# Side-chain swaps in a minibinder against peroxisome assembly protein 22

The starting design was a 64-residue minibinder with a helix and four strands, modelled against peroxisome assembly protein 22 from Kazachstania.

Target sequence, possibly a single domain: MAPNSKQNGKLRLLGYGVAIAATIGTAAWLSWKSYVEENERKKVLESKQFRSRCIIVSKSIADIDDIEWATILHSPTVVVVVAPSVEFPDAASKVDSSDLYKVIHCETIAGVWACVKSLKKDELVVNSTDFTDGIPGDIARYAKHITDVQERDDITAVLAM

Starting binder: EIVFYYKKGINLEEYLEKKVKEEFPDKKLKSILIEKDDDGNLFLIATFEGEDPIIIYVFEVKEQ

In silico complex, binder last:
């Protein structure tokens, strides 16, 4: 098997390749890290009044027609995770095409939770009644706050901030 | 285990998108989202048509 060929399962593992200790490699790493850290500091300063959010768009939330998704997705600290078989109303909401990369479509419920766990946003917004088995018991380890809302008016208010 | 490397001075998003397409030629890539985990490690979430997203960790290319 060629080392660069596709291998199922290897891409699901968290891990580093070979640790790089070469001086040239270290200098390049430090330059990238400084750039990324500076951009992150600017994002935190711009969002002091807003927590980073992961919003799970399940059927009940997708069916609400007055959510201003274009405004929500313009925020640099928001990611939307779309539940399986749910149509995200990006065209009807006039979402900017440059913001659509923040919309993650999942084909399975397990994929939804895997995204939430990897993203680790400050707030998770979800309607647990849209999920037969509810919210996984360990999801609280991957979000500082879970906002579980069921009623239309509450959902609209949370998403409006 | 597959580890992606990048070189300083390129458009990282374009490069990683190309690398994902090369690694998964049988999948139809929709987008990538580049994020940083709690330990400061970079990863990407690759979104494909008709499949769950895949998470890939990313490391800086050594200049050698």
């Amino acid at each position: 098997m060629a080392p660069n060929s596709k291998q199922n399962g290897k891409l699901r593992l968290l891990g580093y390749g070979v640790a790089i200790a070469a001086t040239i490699g270290t200098a390049a790493w430090l330059s990238w890290k400084s750039y990324v850290e500076e951009n992150e500091r600017k994002k935190v300063l711009e969002s002091k009044q807003f927590r980073s959010r992961c919003i799970i768009v399940s059927k009940s939330i997708a069916d609400i027609d007055d959510i201003e998704w274009a405004t929500i997705l313009h925020s640099p600290t928001v990611v939307v995770v779309v539940a399986p078989s749910v149509e995200f109303p990006d065209a009807a909401s006039k979402v900017d095409s440059s913001d659509l990369y923040k919309v993650i479509h999942c084909e399975t419920i397990a994929g939804v939770w895997a995204c939430v766990k990897s993203l680790k946003k400050d707030e998770l917004v979800v309607n647990s009644t849209d999920f037969t088995d509810g919210i996984p018991g360990d999801i609280a380890r991957y979000a500082k706050h879970i906002t579980d809302v069921q009623e239309r008016d509450d959902i609209t208010a949370v998403l409006a901030m | 285990e597959i580890v992606f490397y990048y070189k300083k001075g390129i458009n990282l998003e374009e490069y990683l998108e190309k690398k994902v397409k090369e690694e998964f030629p049988d999948k139809k890539l929709k987008s990538i989202l580049i994020e940083k985990d709690d330990d400061g490690n970079l990863f990407l979430i690759a979104t494909f048509e008709g499949e769950d997203p895949i998470i890939i960790y990313v490391f800086e290319v050594k200049e050698q």

The binder sat mainly on its second and third strands, laying Leu33, Phe43 and Ile45 on a largely hydrophobic target surface formed by Val79, Tyr101, Ile104, Ser118 and Leu119. Its Glu35 and Asp38 paired with target lysines, and its loop carrying Asp52 and Pro53 lay against the target around Cys106.

All effects on binding described here came from a computed score of modelled structures, and neither structures nor outcomes were measured. Each mutant was built from and compared with the reference, the best design up to that point. Swaps always refer to binder residues.

## 1. Glu35Ile

Glu35, on the second strand, rested against target Leu119 and formed a salt bridge with Lys121. With isoleucine there, the mutant was predicted to bind worse and was dropped. No reliable pose emerged, possibly because isoleucine could suit the leucine but could not pair with the lysine's charge.

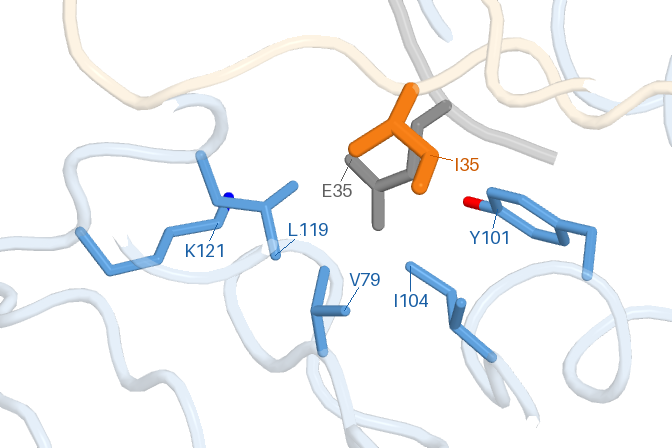
Glu35Ile, with the old side chain gray, the new one orange and target residues, including Leu119 and Lys121, blue. Throughout, dashed lines are the polar contacts of just the one model drawn; a bond that most other predictions lack is treated as absent in the text.

## 2. Leu33Ile/Asp52Glu

Leu33, on the second strand, touched target Val79 and Tyr101, while the loop residue Asp52 hydrogen-bonded to target Glu107 and Thr108, including their backbone. The mutant was inferior by the score and could not be placed with confidence. Altered branching or a longer acid might have spoiled the fit, but the swaps were not separated.

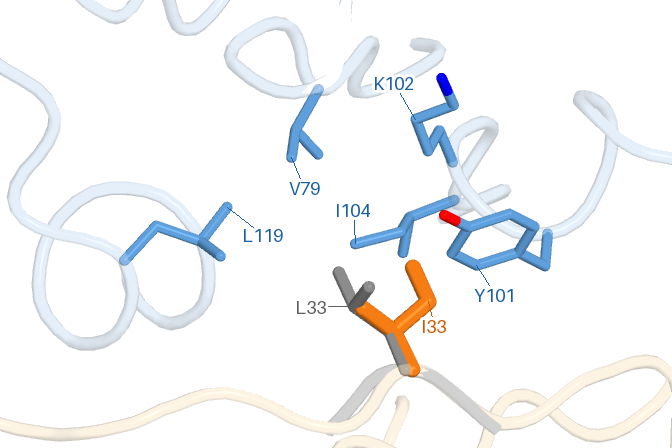
Leu33Ile laid onto the reference pose, near target Val79 and Tyr101.

## 3. Pro53Lys

In the same binder loop, Pro53 nestled against target Ile104, Cys106 and Cys115. The modelled interaction got weaker with lysine, and the pose became uncertain. A flexible, charged chain was probably a poor substitute for a compact ring on this nonpolar patch.

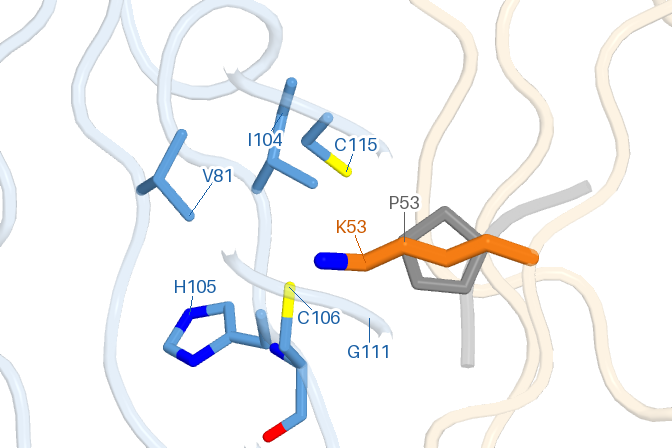
Pro53Lys laid onto the reference pose, beside target Ile104, Cys106 and Cys115.

## 4. Lys8Arg

Lys8 lay in a binder loop without lasting contact with the target. Predicted binding was about the same with arginine, and the starting design remained the reference. The pose shifted, but arginine found no steady partner either, consistent with a conservative swap outside the interface.

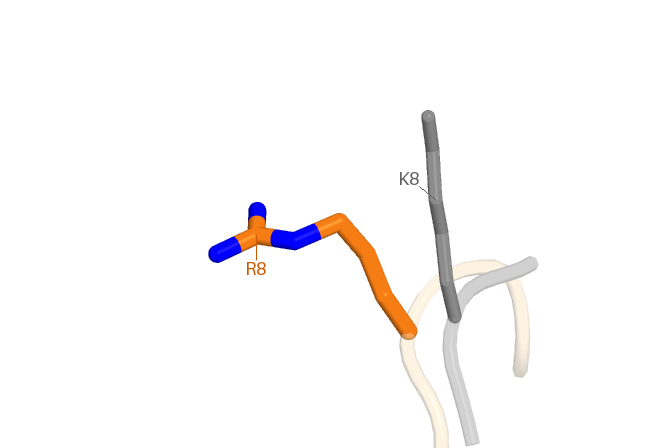
Lys8Arg, with the old binder laid onto the new pose and no target residue near enough to draw.

## 5. Ile45Leu

Ile45, on the third strand, lay against target Ile104 and Leu119. The mutant was roughly level by the score and was not kept. In a shifted pose, leucine touched only Leu119, binder Ser31 left target Tyr101, and binder Asp52 gained target Gly111. These changes may have offset one another.

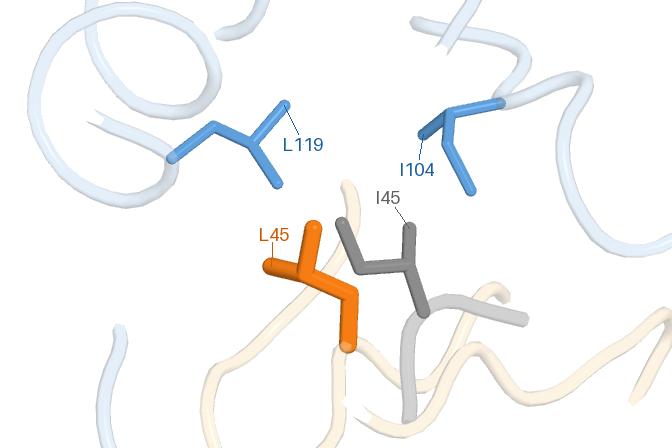
Ile45Leu with target Ile104 and Leu119.

## 6. Asp52His/Glu60Val

Asp52 held target Glu107 and Thr108 through hydrogen bonds, and Glu60, on the fourth strand, touched target Trp29. This mutant was predicted to bind worse and lacked a dependable pose. Histidine may have failed to reproduce the aspartate's bonds, although the valine could also have contributed.

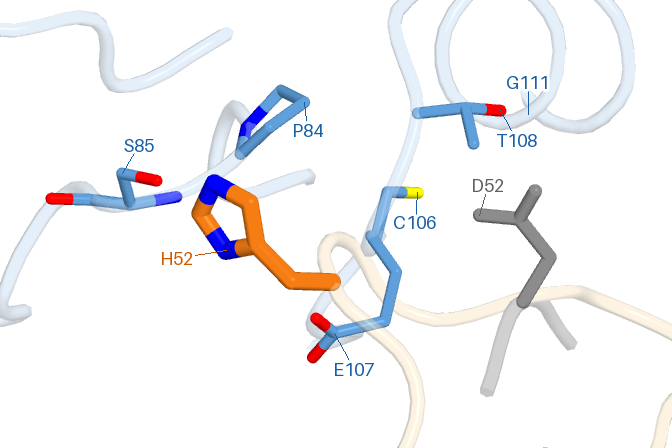
Asp52His laid onto the reference pose, near target Glu107 and Thr108.

## 7. Asp52Trp

Here Asp52, the loop's link to target Glu107 and Thr108, was replaced alone. The modelled interaction weakened, and no clear placement was found. As glutamate and histidine had also appeared in inferior mutants, the site seemed to favor a short carboxylate, well suited to accepting backbone hydrogen bonds.

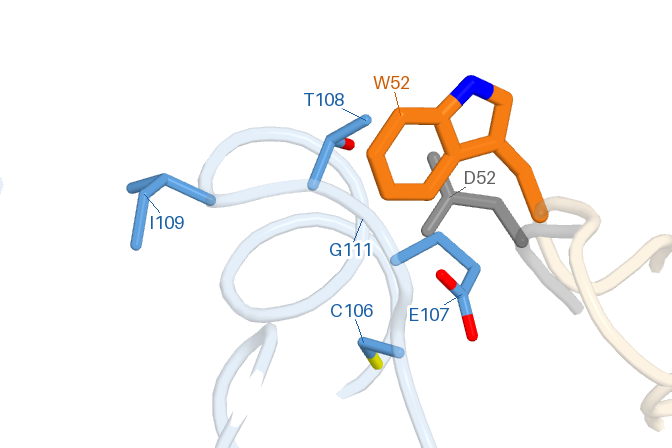
Asp52Trp laid onto the reference pose, beside target Glu107, Thr108 and Gly111.

## 8. Lys36Pro

Lys36, on the second strand, had no consistent target partner. The proline mutant was predicted to bind far better and became the reference. The binder adopted a different pose, yet proline made no steady contact either, so its contacts did not explain the gain. Proline restricts the backbone and may have reshaped the strand leading into the next loop.

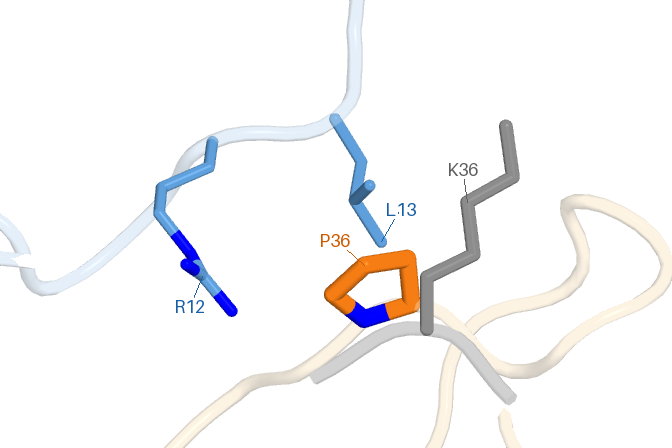
Lys36Pro near target Arg12 and Leu13, with the old binder laid onto the new pose.

## 9. Ile34Lys/Phe43Tyr

Ile34, on the second strand, made no regular target contact, whereas Phe43, on the third, leaned on target Ser118. The mutant was far inferior to the new reference by the score, with no trustworthy pose. Either the added charge or the added hydroxyl could have disturbed nonpolar packing.

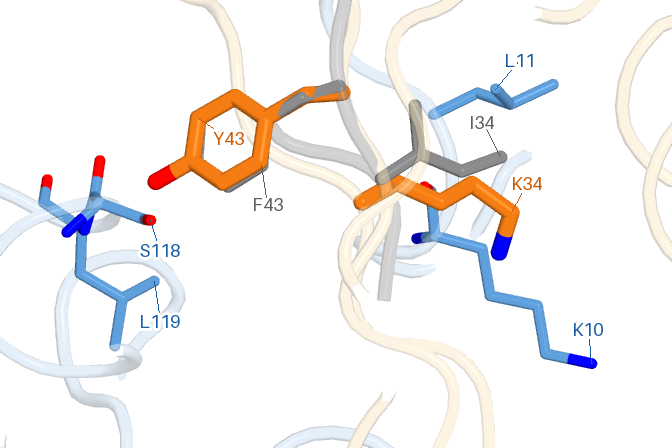
Ile34Lys/Phe43Tyr laid onto the reference pose, with target Lys10, Leu11, Ser118 and Leu119.

## 10. Leu12Trp

Leu12, in the binder's helix, had touched target Trp32 at the start but had no stable partner in the reference. Tryptophan made the modelled interaction weaker. It settled on target Ala27 and Ala28 in a different pose, suggesting that the large ring drew the binder into a less favorable arrangement.

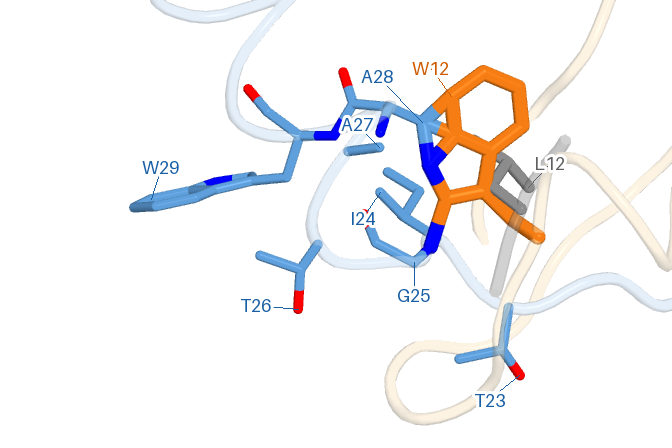
Leu12Trp near target Ala27 and Ala28, with the old binder laid onto the new pose.

## 11. Glu35Val/Asn41Phe

Glu35 still touched target Leu119 and paired with Lys121, while Asn41, on the third strand, had no steady contact. The mutant was predicted to bind far worse, and its position was unresolved. Loss of the salt bridge was a plausible cause, though an effect of the phenylalanine could not be excluded.

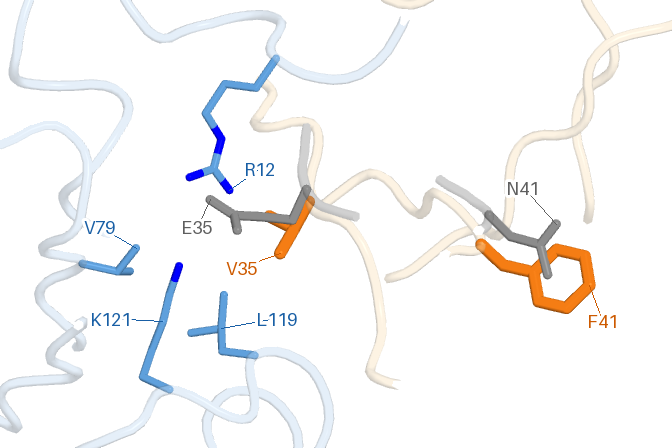
Glu35Val/Asn41Phe laid onto the reference pose, with target Arg12, Val79, Leu119 and Lys121.

## 12. Glu35Phe

This swap put an aromatic ring in place of the acid that met target Leu119 and Lys121. The modelled interaction became much weaker, without a reliable pose. Isoleucine, valine and phenylalanine had now all accompanied losses here, implying that charge pairing mattered more than hydrophobic surface.

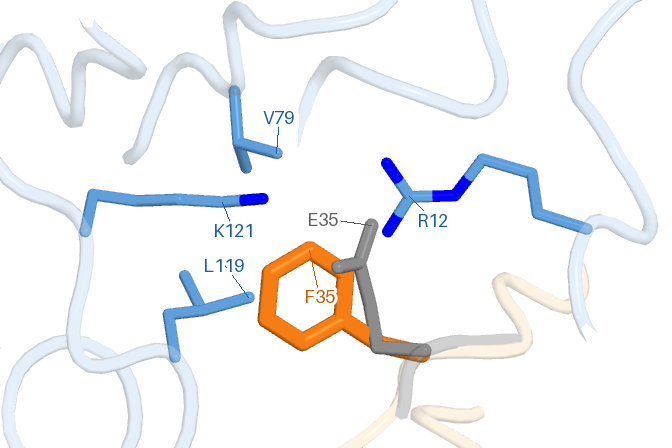
Glu35Phe laid onto the reference pose, near target Leu119 and Lys121.

## 13. Glu13Arg

Glu13, in the binder's helix, rested on target Leu11. The charge reversal was superior by the score and was carried forward. Arginine only grazed target Glu40 and Tyr101, but the pose shifted: binder Tyr6 gained packing and a hydrogen bond with target Arg41, and binder Ile34 reached target Val44. Attraction to Glu40 may have helped seat the binder against this target helix.

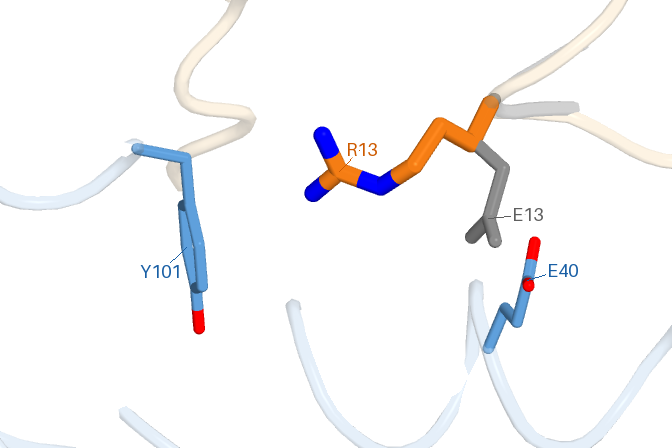
Glu13Arg with target Glu40 and Tyr101, the old binder laid onto the new pose.

## 14. Thr47Ser

Thr47, on the third strand, brushed target Val103, Ile104 and His105. Serine left predicted binding essentially unchanged and was not adopted. The pose shifted and only a faint contact with Ile104 remained, so the threonine's methyl group apparently contributed little in this reference.

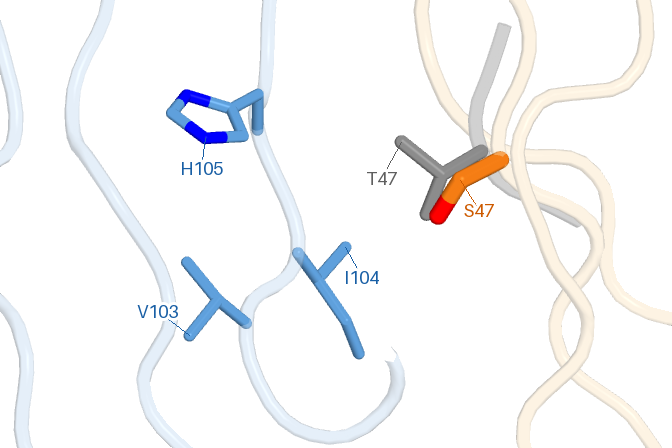
Thr47Ser with target Val103, Ile104 and His105.

## 15. Glu51Gln

The binder loop residue Glu51 lay just within reach of target His105 and Glu107. With glutamine, the mutant was predicted to bind worse. Those light contacts persisted in a shifted pose, but binder Tyr6 lost target Arg41 and binder Pro36 lost target Leu45. Binder Leu12 and Arg13 gained packing on target Glu40 and Tyr101, respectively. The cost may have come from this distant rearrangement.

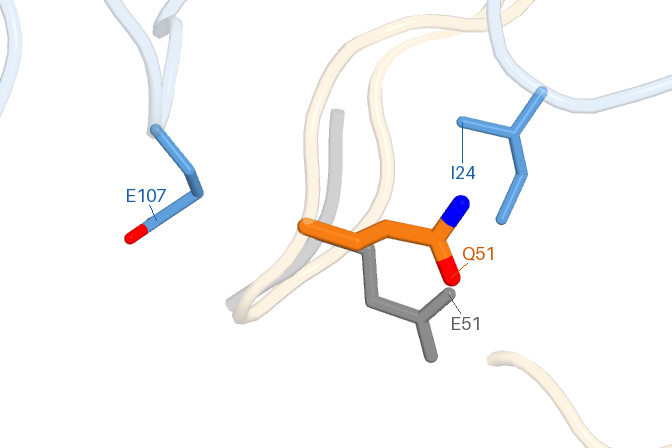
Glu51Gln with target Ile24 and Glu107, the old binder laid onto the new pose.

## 16. Lys30Arg/Tyr57Lys

Lys30, on the second strand, skimmed target His105, and Tyr57, on the fourth, had no persistent contact. The modelled interaction got stronger, and this mutant became the reference. Binder Arg30 and Thr47 now both packed against His105, while Lys57 found no steady partner. Arginine's flat guanidinium group may have suited the histidine ring, but neither swap was tested alone.

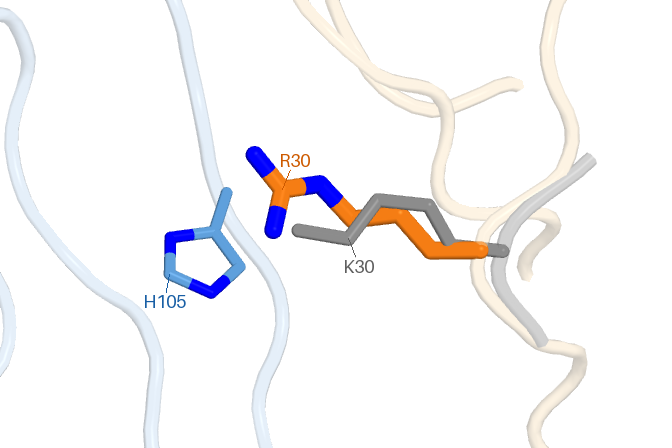
Lys30Arg with target His105.

## 17. Asp38Glu/Glu51Asp

Of these two loop residues, Asp38 formed salt bridges with target Lys48 and Lys120, and Glu51 lightly touched target His105 and Glu107. The mutant was comparable by the score, so the reference stood. Glu38 kept only the Lys120 bridge, Asp51 kept the light contacts, and binder Thr47 gained target Ile104. Preserving both charges may have made the changes in length tolerable.

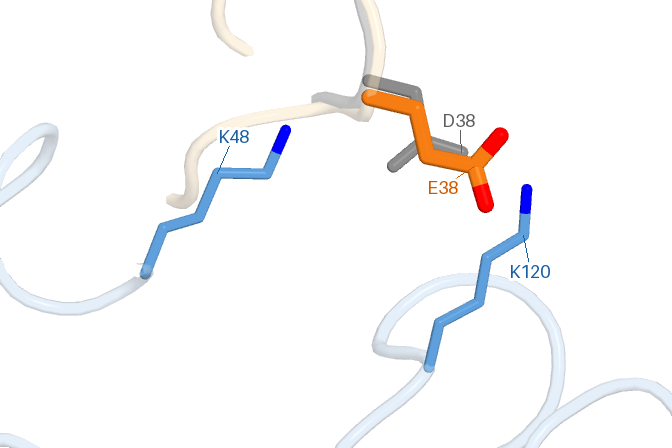
Asp38Glu with target Lys48 and Lys120.

## 18. Glu51Gln

This swap recurred in the reference carrying Arg30 and Lys57, where Glu51 still grazed target His105 and Glu107. Predicted binding stayed about the same, and the swap was not kept. Glutamine made the same marginal contacts, suggesting that its earlier cost depended on the surrounding design.

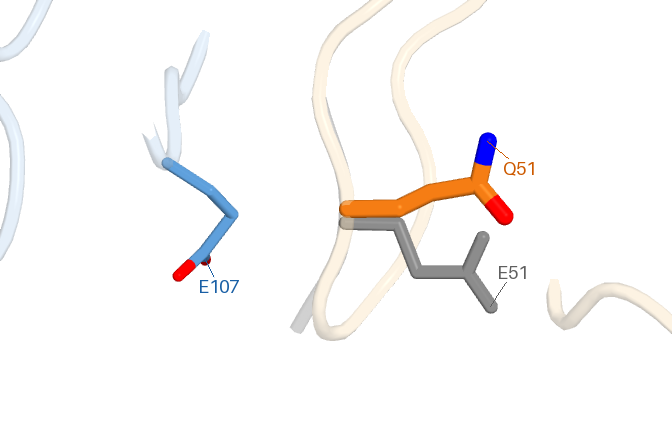
Glu51Gln with target Glu107.

## The resulting design and its interface

The best design carried Glu13Arg/Lys30Arg/Lys36Pro/Tyr57Lys. It was predicted to bind far better than the starting design, and its interface was modelled with confidence.

Final sequence: EIVFYYKKGINLREYLEKKVKEEFPDKKLRSILIEPDDDGNLFLIATFEGEDPIIIKVFEVKEQ

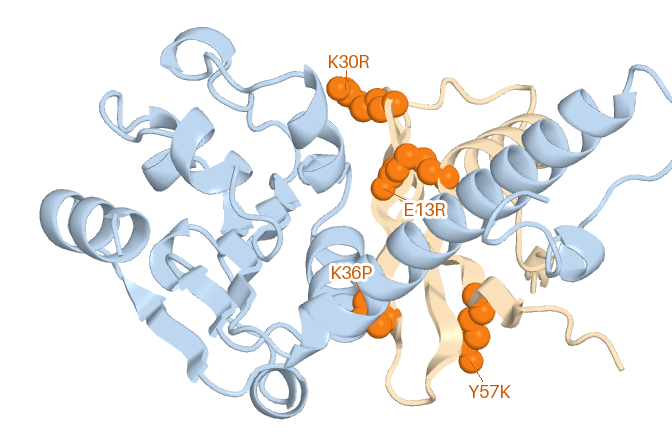
The whole final complex, with the target pale blue, the binder pale orange and side chains that differ from the start as orange spheres.

The predictions favored a hydrophobic center, with binder Leu33 on target Val79 and Tyr101, and binder Phe43, Ile45 and Ile55 across target Ile104, Ser118 and Leu119. Binder Pro53 covered target Ile104, Cys106 and Cys115. The target helix from Arg41 to Lys48 received binder Tyr6, Leu12, Ile34, Pro36 and Leu42. Proline at position 36 brought the largest predicted gain, perhaps through backbone shape, and arginine at 13 added to it.

Around this center, the models favored a glutamate at binder position 35 for target Lys121, an acid at 38 for target Lys120, and a short aspartate at 52 for target Glu107 and Thr108. Arginine at 30, against target His105, was favored in combination with lysine at 57. Conservative swaps at binder positions 8, 45 and 47 made little difference. The predictions argued against hydrophobic residues at 35, larger residues at 52, lysine at 53, tryptophan at 12 and the pair Ile34Lys/Phe43Tyr.